The starting design is a 65-residue helical minibinder set against small ribosomal subunit protein uS5.

Target sequence: MPEQIDGNKLDLEERVVTINRVAKVVKGGRRFRFTALVVVGDKNGHVGFGTGKAQEVPDAIRKAVEDAKKNMVLVPTVDTTIPHTVVGHFGGGEILLKPASAGSGVTAGGPVRAVLELAGVADVSSKSLGSNTPINMVRATIDGIKQLKNAEDVAKLRGKTVEELLG

Starting binder sequence: RPKMTEVFDKVEKKYKKKIEKNEDFKHEMHDLKQLAKVVDKYGNEELYKILNKWIIEFIEEVEAQ

Predicted starting complex, target first:
């Protein structure tokens, strides 16, 4: 079983993907509750996302960052790109991820771009095939990332070295 | 692009009397000031759009009172 990634041990950058507010009626009038969607990553293969809800914006972001640190994943890479094409799914979200040549950059909409850039992927192509709701796009991107296998991962699954696998 | 906390301070001064008379405006002003600090710290285009939309809606509501 792979070791659980402890986000507190990483040097993480944060990006606030979106903030939403919902009015609620309280005694004496109207108040807002905030939801933040945040992506964190070390630009060295580790990325996570989280959400937070609070009556104040900074608290919602803080909660989202702590949530993201608990949900880190490793993004397998080959050179500056991902190893192979995948389609990630979550709810109505459906995100196509394709390897791209060096120098292509990250071709992605905002939520997907945040995940890929903070993971440290320099060259990748993507397309949204479904819902453009930010949370669904982020979750679908993570689902796609979890499907990625590099040659080392495949060799381990088959009980071989990379040389034996490719040989 | 100006610091959003500075823009927000000017809005607060301009509408001070109306805000002080309305608890909903006081709380929304507090929320907007906090978002302005977030925008100045993390600022990306989406956050600037969100803050600008909410500031405009706030001003319209205050002026309609």
């Amino acid at each position: 079983m792979p070791e659980q990634i402890d986000g507190n041990k990483l040097d993480l950058e944060e990006r606030v993907v979106t903030i939403n507010r919902v009015a609620k009626v309280v005694k004496g009038g109207r108040r807002f509750r905030f939801t933040a969607l945040v992506v964190v990553g070390d630009k060295n293969g580790h990325v996570g996302f989280g959400t937070g809800k609070a009556q104040e914006v900074p608290d919602a972001i803080r909660k989202a960052v702590e949530d993201a640190k608990k949900n880190m994943v490793l993004v397998p890479t080959v050179d500056t790109t991902i190893p192979h094409t995948v389609v990630g799914h979550f709810g109505g979200g459906e995100i196509l991820l394709k390897p791209a040549s060096a120098g292509s950059g990250v071709t992605a909409g905002g939520p997907v771009r945040a995940v890929l850039e903070l993971a440290g992927v320099a060259d990748v192509s993507s397309k949204s095939l479904g819902s453009n709701t930010p949370i669904n796009m982020v979750r679908a991107t993570i689902d796609g990332i979890k499907q990625l296998k590099n040659a080392e991962d495949v060799a381990k699954l088959r009980g071989k070295t990379v040389e034996e696998l490719l040989g | 692009r100006p610091k959003m906390t500075e823009v927000f301070d000017k809005v607060e001064k301009k509408y001070k009397k109306k805000i002080e008379k309305n608890e909903d405006f006081k709380h929304e002003m507090h929320d907007l000031k906090q978002l302005a600090k977030v925008v100045d710290k993390y600022g990306n285009e989406e956050l600037y759009k969100i803050l600008n939309k909410w500031i405009i809606e706030f001003i319209e509501e205050v002026e309609a009172q």

All structures and effects on binding described here come from computation, and none is measured.

The binder meets the target with helices 2 and 3 and the loop between them. Its Asp24, Glu28, Glu57 and Glu61 face a basic patch formed by target Arg21, Arg30 and Arg31. Binder Asp31 and Trp54 lie against target Phe34, while binder Val38, Tyr42 and Leu47 cover a nonpolar surface made of target Val16, Ile19 and Ile61. This design is the first reference, and any variant that improves on the reference replaces it.

## Variant 1: position 46

Provided the substitution of glutamate 46 to leucine is present, the binder's predicted hold on the target stays about the same. In helix 3, the glutamate only grazes target Val17. The leucine rests against target Pro134, and binder Leu35 settles onto target Ile19, but these contacts bring no evident benefit. Glu46 stays.

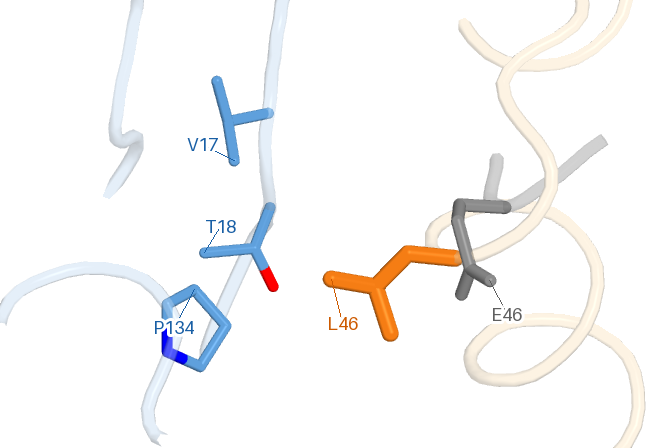
Glutamate 46 to leucine, with the old side chain in gray, the new one in orange, and target Val17, Thr18 and Pro134 in blue. Each close-up shows one of several predicted models, with close polar atoms joined by dashes; the text goes by what most predictions agree on, which may be fewer bonds.

## Variant 2: position 44

Changing asparagine 44 to arginine leaves the modelled hold much as it is in the reference. This loop residue gives up a hydrogen bond to the backbone of target Val16 and lies against target Arg15, bringing like charges together. Binder Asp24 also loses its salt bridge to target Arg31. The contacts do not explain why this costs so little, and the arginine is not kept.

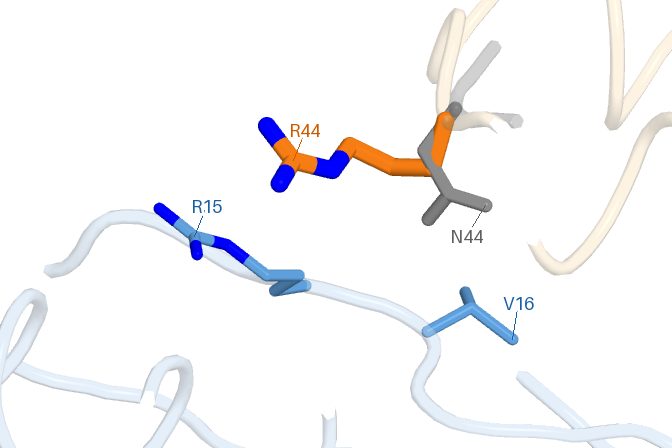
Asparagine 44 to arginine, beside target Arg15 and Val16.

## Variant 3: position 31

Substituting aspartate 31 to glycine is predicted to lower binding. The aspartate, in helix 2, leans on target Phe34, whereas glycine scarcely reaches that ring or target Val57. Lost packing may be responsible, as may glycine's tendency to destabilize a helix. Asp31 stays.

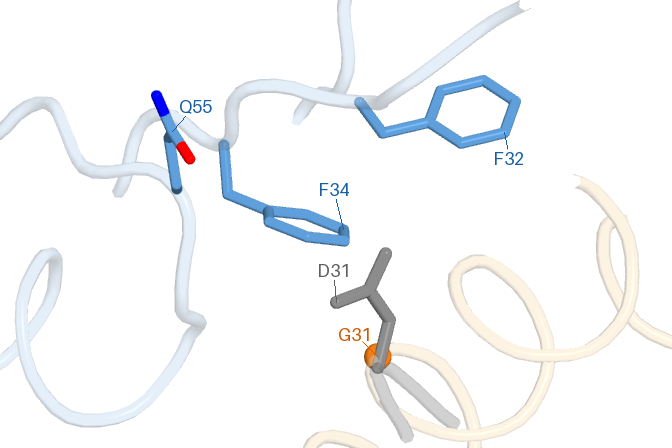
Aspartate 31 to glycine, with target Phe32, Phe34 and Gln55.

## Variant 4: position 44

Within the binder, changing asparagine 44 to glutamate increases its predicted affinity. A salt bridge with target Arg15 replaces the hydrogen bond to the backbone of target Val16. Since arginine at this position reaches the same neighbor without benefit, the complementary charge is the likely source of the gain. This variant becomes the reference.

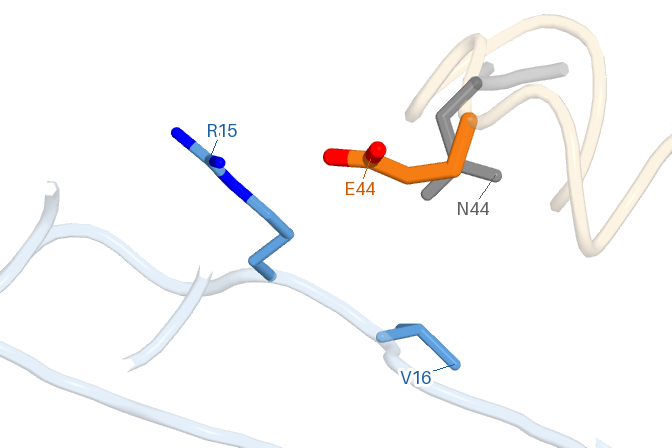
Asparagine 44 to glutamate, beside target Arg15 and Val16.

## Variant 5: positions 28 and 57

With glutamate 28 to threonine and glutamate 57 to alanine both present, the binder's hold is expected to remain about level. Binder Glu28 forms salt bridges with target Arg21 and Arg30 and touches target Phe32; threonine offers just a hydrogen bond to Arg30. In helix 3, Ala57 also gives up a salt bridge to target Arg21, so pairing with that arginine appears dispensable. Neither substitution is kept.

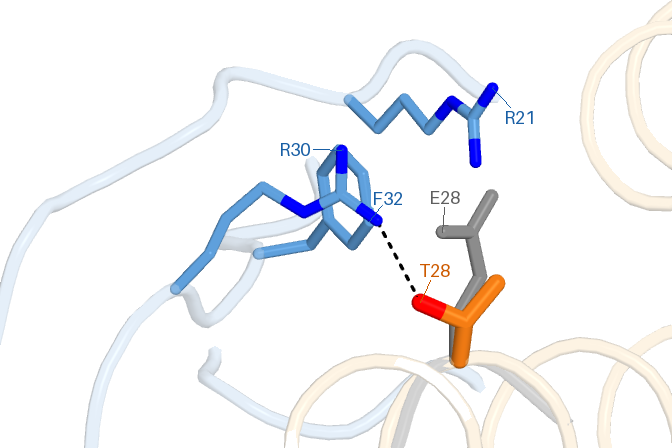
Glutamate 28 to threonine, with target Arg21, Arg30 and Phe32.

## Variant 6: position 35

Changing leucine 35 to methionine leaves the computed hold tighter than in the reference. From helix 2, leucine only brushes target Ile19 and Val57, while the longer, more flexible methionine fits against Ile19. Binder Val38 now meets target Val57 and binder Tyr42 meets target Ile61, although binder Trp54 loses touch with target Asn20. A closer nonpolar fit plausibly explains the gain, and Met35 joins Glu44 in the reference.

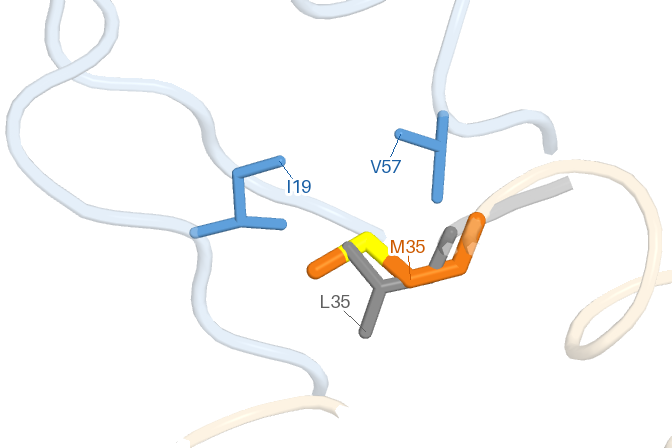
Leucine 35 to methionine, near target Ile19 and Val57.

## Variant 7: position 50

Introducing the substitution of isoleucine 50 to histidine lowers predicted binding. The isoleucine, in helix 3, makes glancing contact with target Thr18 and Ile19, and histidine forms a hydrogen bond to Thr18. Binder Leu47 and Trp54 pick up target Thr18 and Asn20 respectively, while binder Tyr42 parts from target Ile61. The new bond may not repay the cost of placing a polar ring beside nonpolar packing. Ile50 stays.

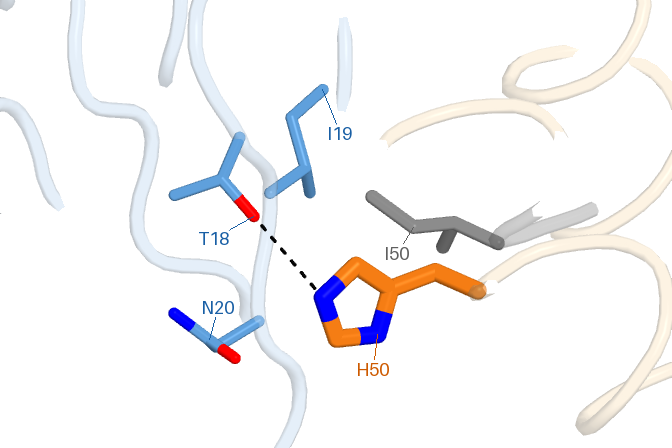
Isoleucine 50 to histidine, with target Thr18, Ile19 and Asn20.

## Variant 8: positions 8 and 43

Within the binder, changing phenylalanine 8 to valine and glycine 43 to lysine increases its modelled affinity. Neither position, in helix 1 and the loop respectively, has lasting contact with the target before or after. Binder Trp54 gains contact with target Val57, which suggests an indirect adjustment, but the contacts do not reveal which substitution matters. Both enter the reference.

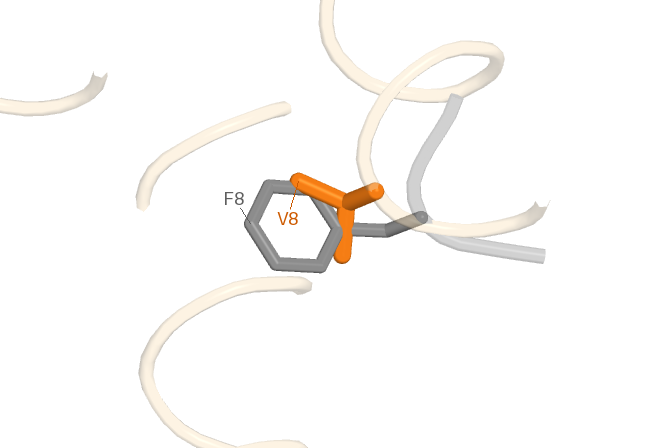
Phenylalanine 8 to valine, with no target residue near enough to draw.

## Variant 9: position 28

Provided glutamate 28 is changed to serine, the predicted hold remains roughly as it is. Like threonine earlier, serine forms a hydrogen bond to target Arg30, in place of the salt bridges to target Arg21 and Arg30 and the contact with target Phe32. A small polar side chain seems sufficient here. The reference keeps Glu28.

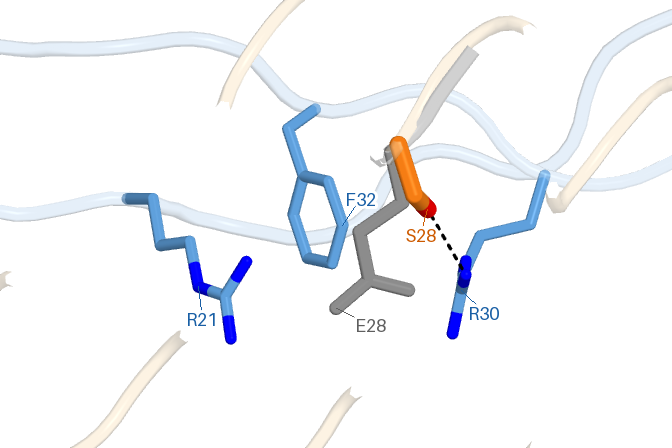
Glutamate 28 to serine, with target Arg21, Arg30 and Phe32.

## Variant 10: positions 34 and 47

Changing glutamine 34 to lysine and leucine 47 to tryptophan leaves the modelled hold far looser than in the reference. Binder Lys34 trades a hydrogen bond with target Glu56 for a salt bridge. Binder Trp47 still covers target Val16 and Ile19 and adds a hydrogen bond to the Val16 backbone. Binder His30 and Met35 also gain contacts, with target Glu56 and Val57 respectively.

However, binder Tyr42 loses its hydrogen bond to target Glu14, and binder Glu44 separates from target Arg15. The bulky tryptophan may push the loop region off this target strand, though neither substitution is tested alone. Both are dropped.

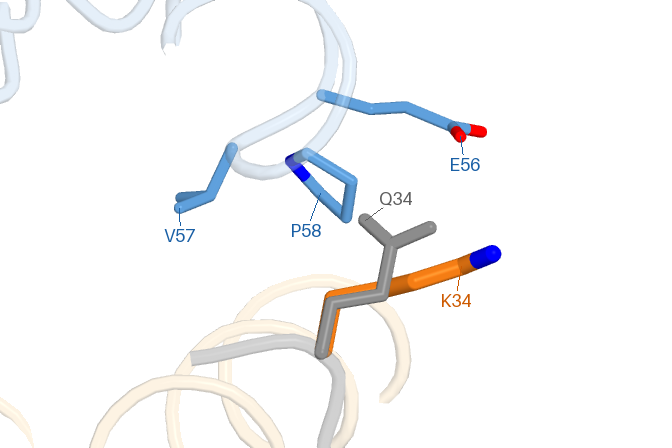
Glutamine 34 to lysine, with target Glu56, Val57 and Pro58.

## Variant 11: positions 57 and 61

Introducing glutamate 57 to alanine together with glutamate 61 to aspartate is expected to leave binding essentially intact. Binder Ala57 again forfeits the salt bridge to target Arg21, while the shorter Asp61 still pairs with target Arg30. This end of helix 3 appears tolerant. The reference is unchanged.

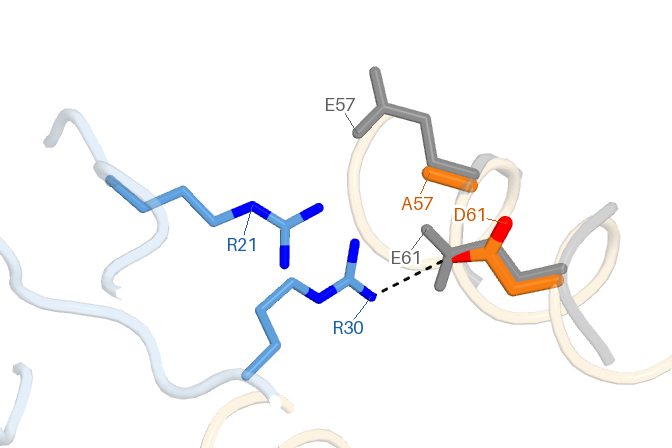
Glutamate 61 to aspartate and glutamate 57 to alanine, with target Arg21 and Arg30.

## Variant 12: position 61

Within the binder, changing glutamate 61 to glycine does not appreciably alter its predicted affinity. The salt bridge to target Arg30 disappears, and glycine makes no stable contact in its place. Binder Asp24 and Glu28 still engage that arginine, which may make the bridge redundant. Glu61 stays.

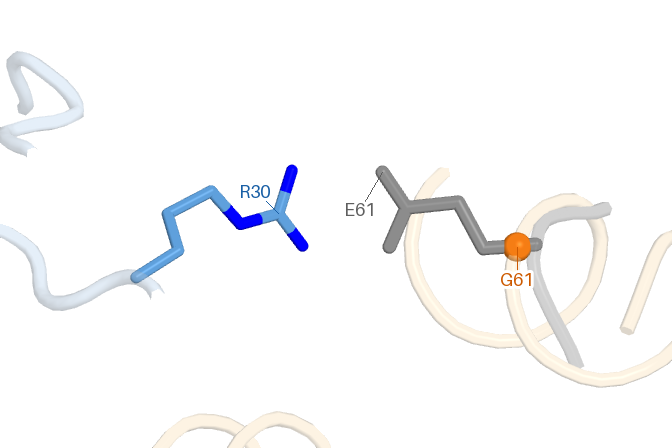
Glutamate 61 to glycine, near target Arg30.

## Variant 13: positions 39 and 43

With valine 39 to threonine and lysine 43 to glycine both present, the computed hold stays about the same. Neither binder position engages the target consistently in either form. Restoring Gly43 without evident cost hints that Val8 matters more in variant 8, although the accompanying Thr39 prevents a clean assignment. The reference retains Val39 and Lys43.

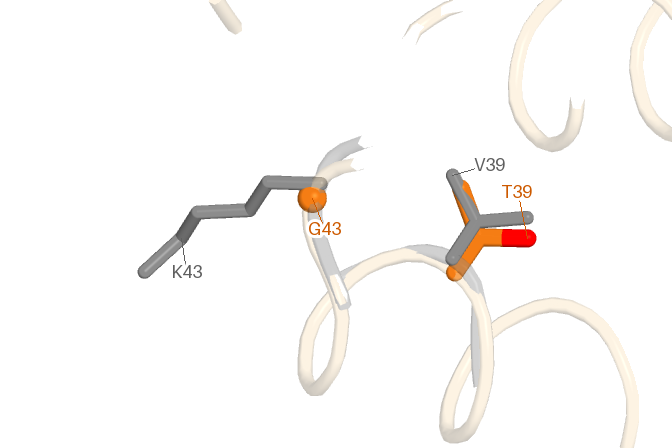
Valine 39 to threonine and lysine 43 to glycine, with no target residue near enough to draw.

## Variant 14: positions 31 and 44

Changing aspartate 31 to proline and glutamate 44 to alanine leaves the predicted hold much looser than in the reference. Proline still touches target Phe34 but probably distorts helix 2, and alanine abandons the salt bridge with target Arg15. Binder Glu28 also loses its bridge to target Arg21, while binder Gln34 gains a hydrogen bond to the backbone of target Val57. Either substitution could contribute to the decline, and neither is kept.

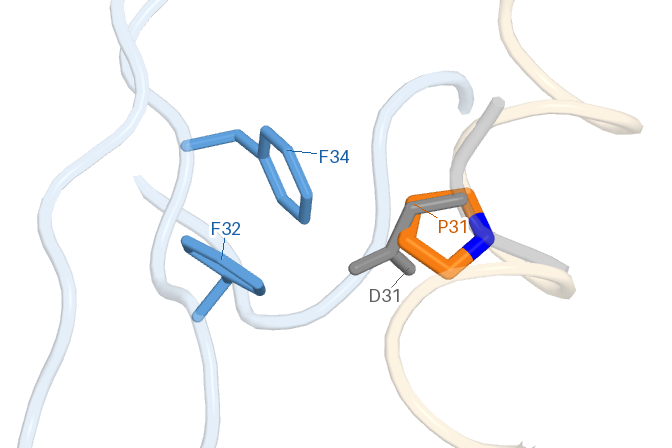
Aspartate 31 to proline, with target Phe32 and Phe34.

## Variant 15: positions 28 and 34

Introducing glutamate 28 to aspartate and glutamine 34 to leucine leaves modelled binding about level. Binder Asp28 retains only the salt bridge to target Arg30. Leucine lies against target Glu56 and Pro58 without glutamine's hydrogen bond. Possibly in compensation, binder His30 bonds to target Glu56 and binder Met35 reaches target Val57. The reference stands.

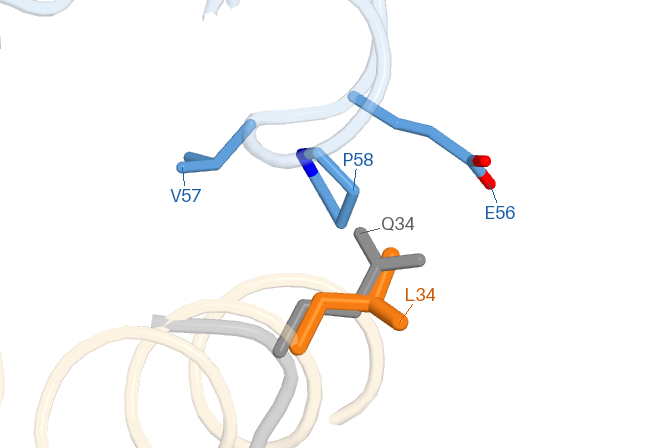
Glutamine 34 to leucine, with target Glu56, Val57 and Pro58.

## Variant 16: position 54

Within the binder, changing tryptophan 54 to methionine sharply decreases its predicted affinity. From helix 3, the tryptophan spans target Ile19, Arg21, Phe34 and Val57, whereas methionine retains only Arg21. New contacts from binder His30 to target Glu56 and binder Met35 to target Val57 do not make up the difference. The broad ring apparently fills a space that a slender chain cannot. Trp54 stays.

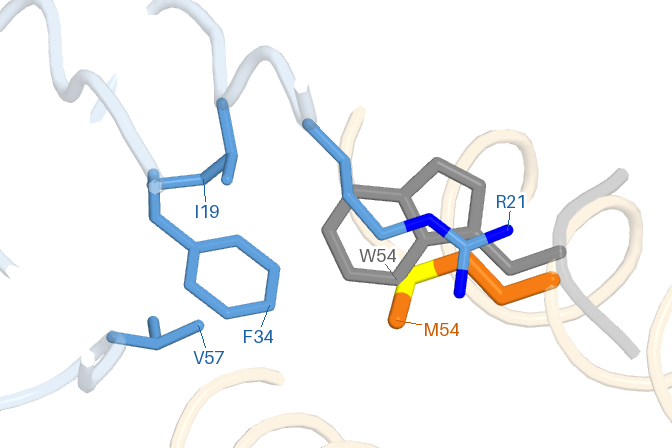
Tryptophan 54 to methionine, with target Ile19, Arg21, Phe34 and Val57.

## The resulting design

The best design overall is variant 8, which carries phenylalanine 8 to valine, leucine 35 to methionine, glycine 43 to lysine and asparagine 44 to glutamate. It is predicted to bind far better than the start, and its interface is modelled with confidence.

Final binder sequence: RPKMTEVVDKVEKKYKKKIEKNEDFKHEMHDLKQMAKVVDKYKEEELYKILNKWIIEFIEEVEAQ

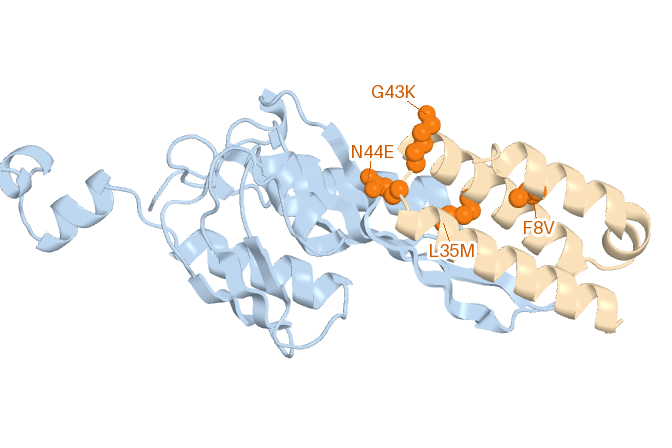
The whole final complex, with the target in pale blue, the binder in pale orange and the side chains that differ from the start as orange spheres.

Against uS5, the predictions favor a well-fitted nonpolar center: a large aromatic side chain at binder position 54, spanning target Ile19, Phe34 and Val57, and methionine at 35 against target Ile19. Binder Val38, Tyr42, Leu47 and Ile50 extend this surface. They also favor glutamate at loop position 44, opposite target Arg15. Binder Val8 and Lys43 help as a pair, for reasons that remain unclear.

The acids at binder positions 28, 57 and 61 tolerate smaller side chains in the combinations tested, although no variant removes them all. The predictions disfavor glycine at 31, histidine at 50 and methionine at 54. They also argue against lysine at 34 combined with tryptophan at 47, and proline at 31 combined with alanine at 44, both of which break the loop's salt bridge to target Arg15.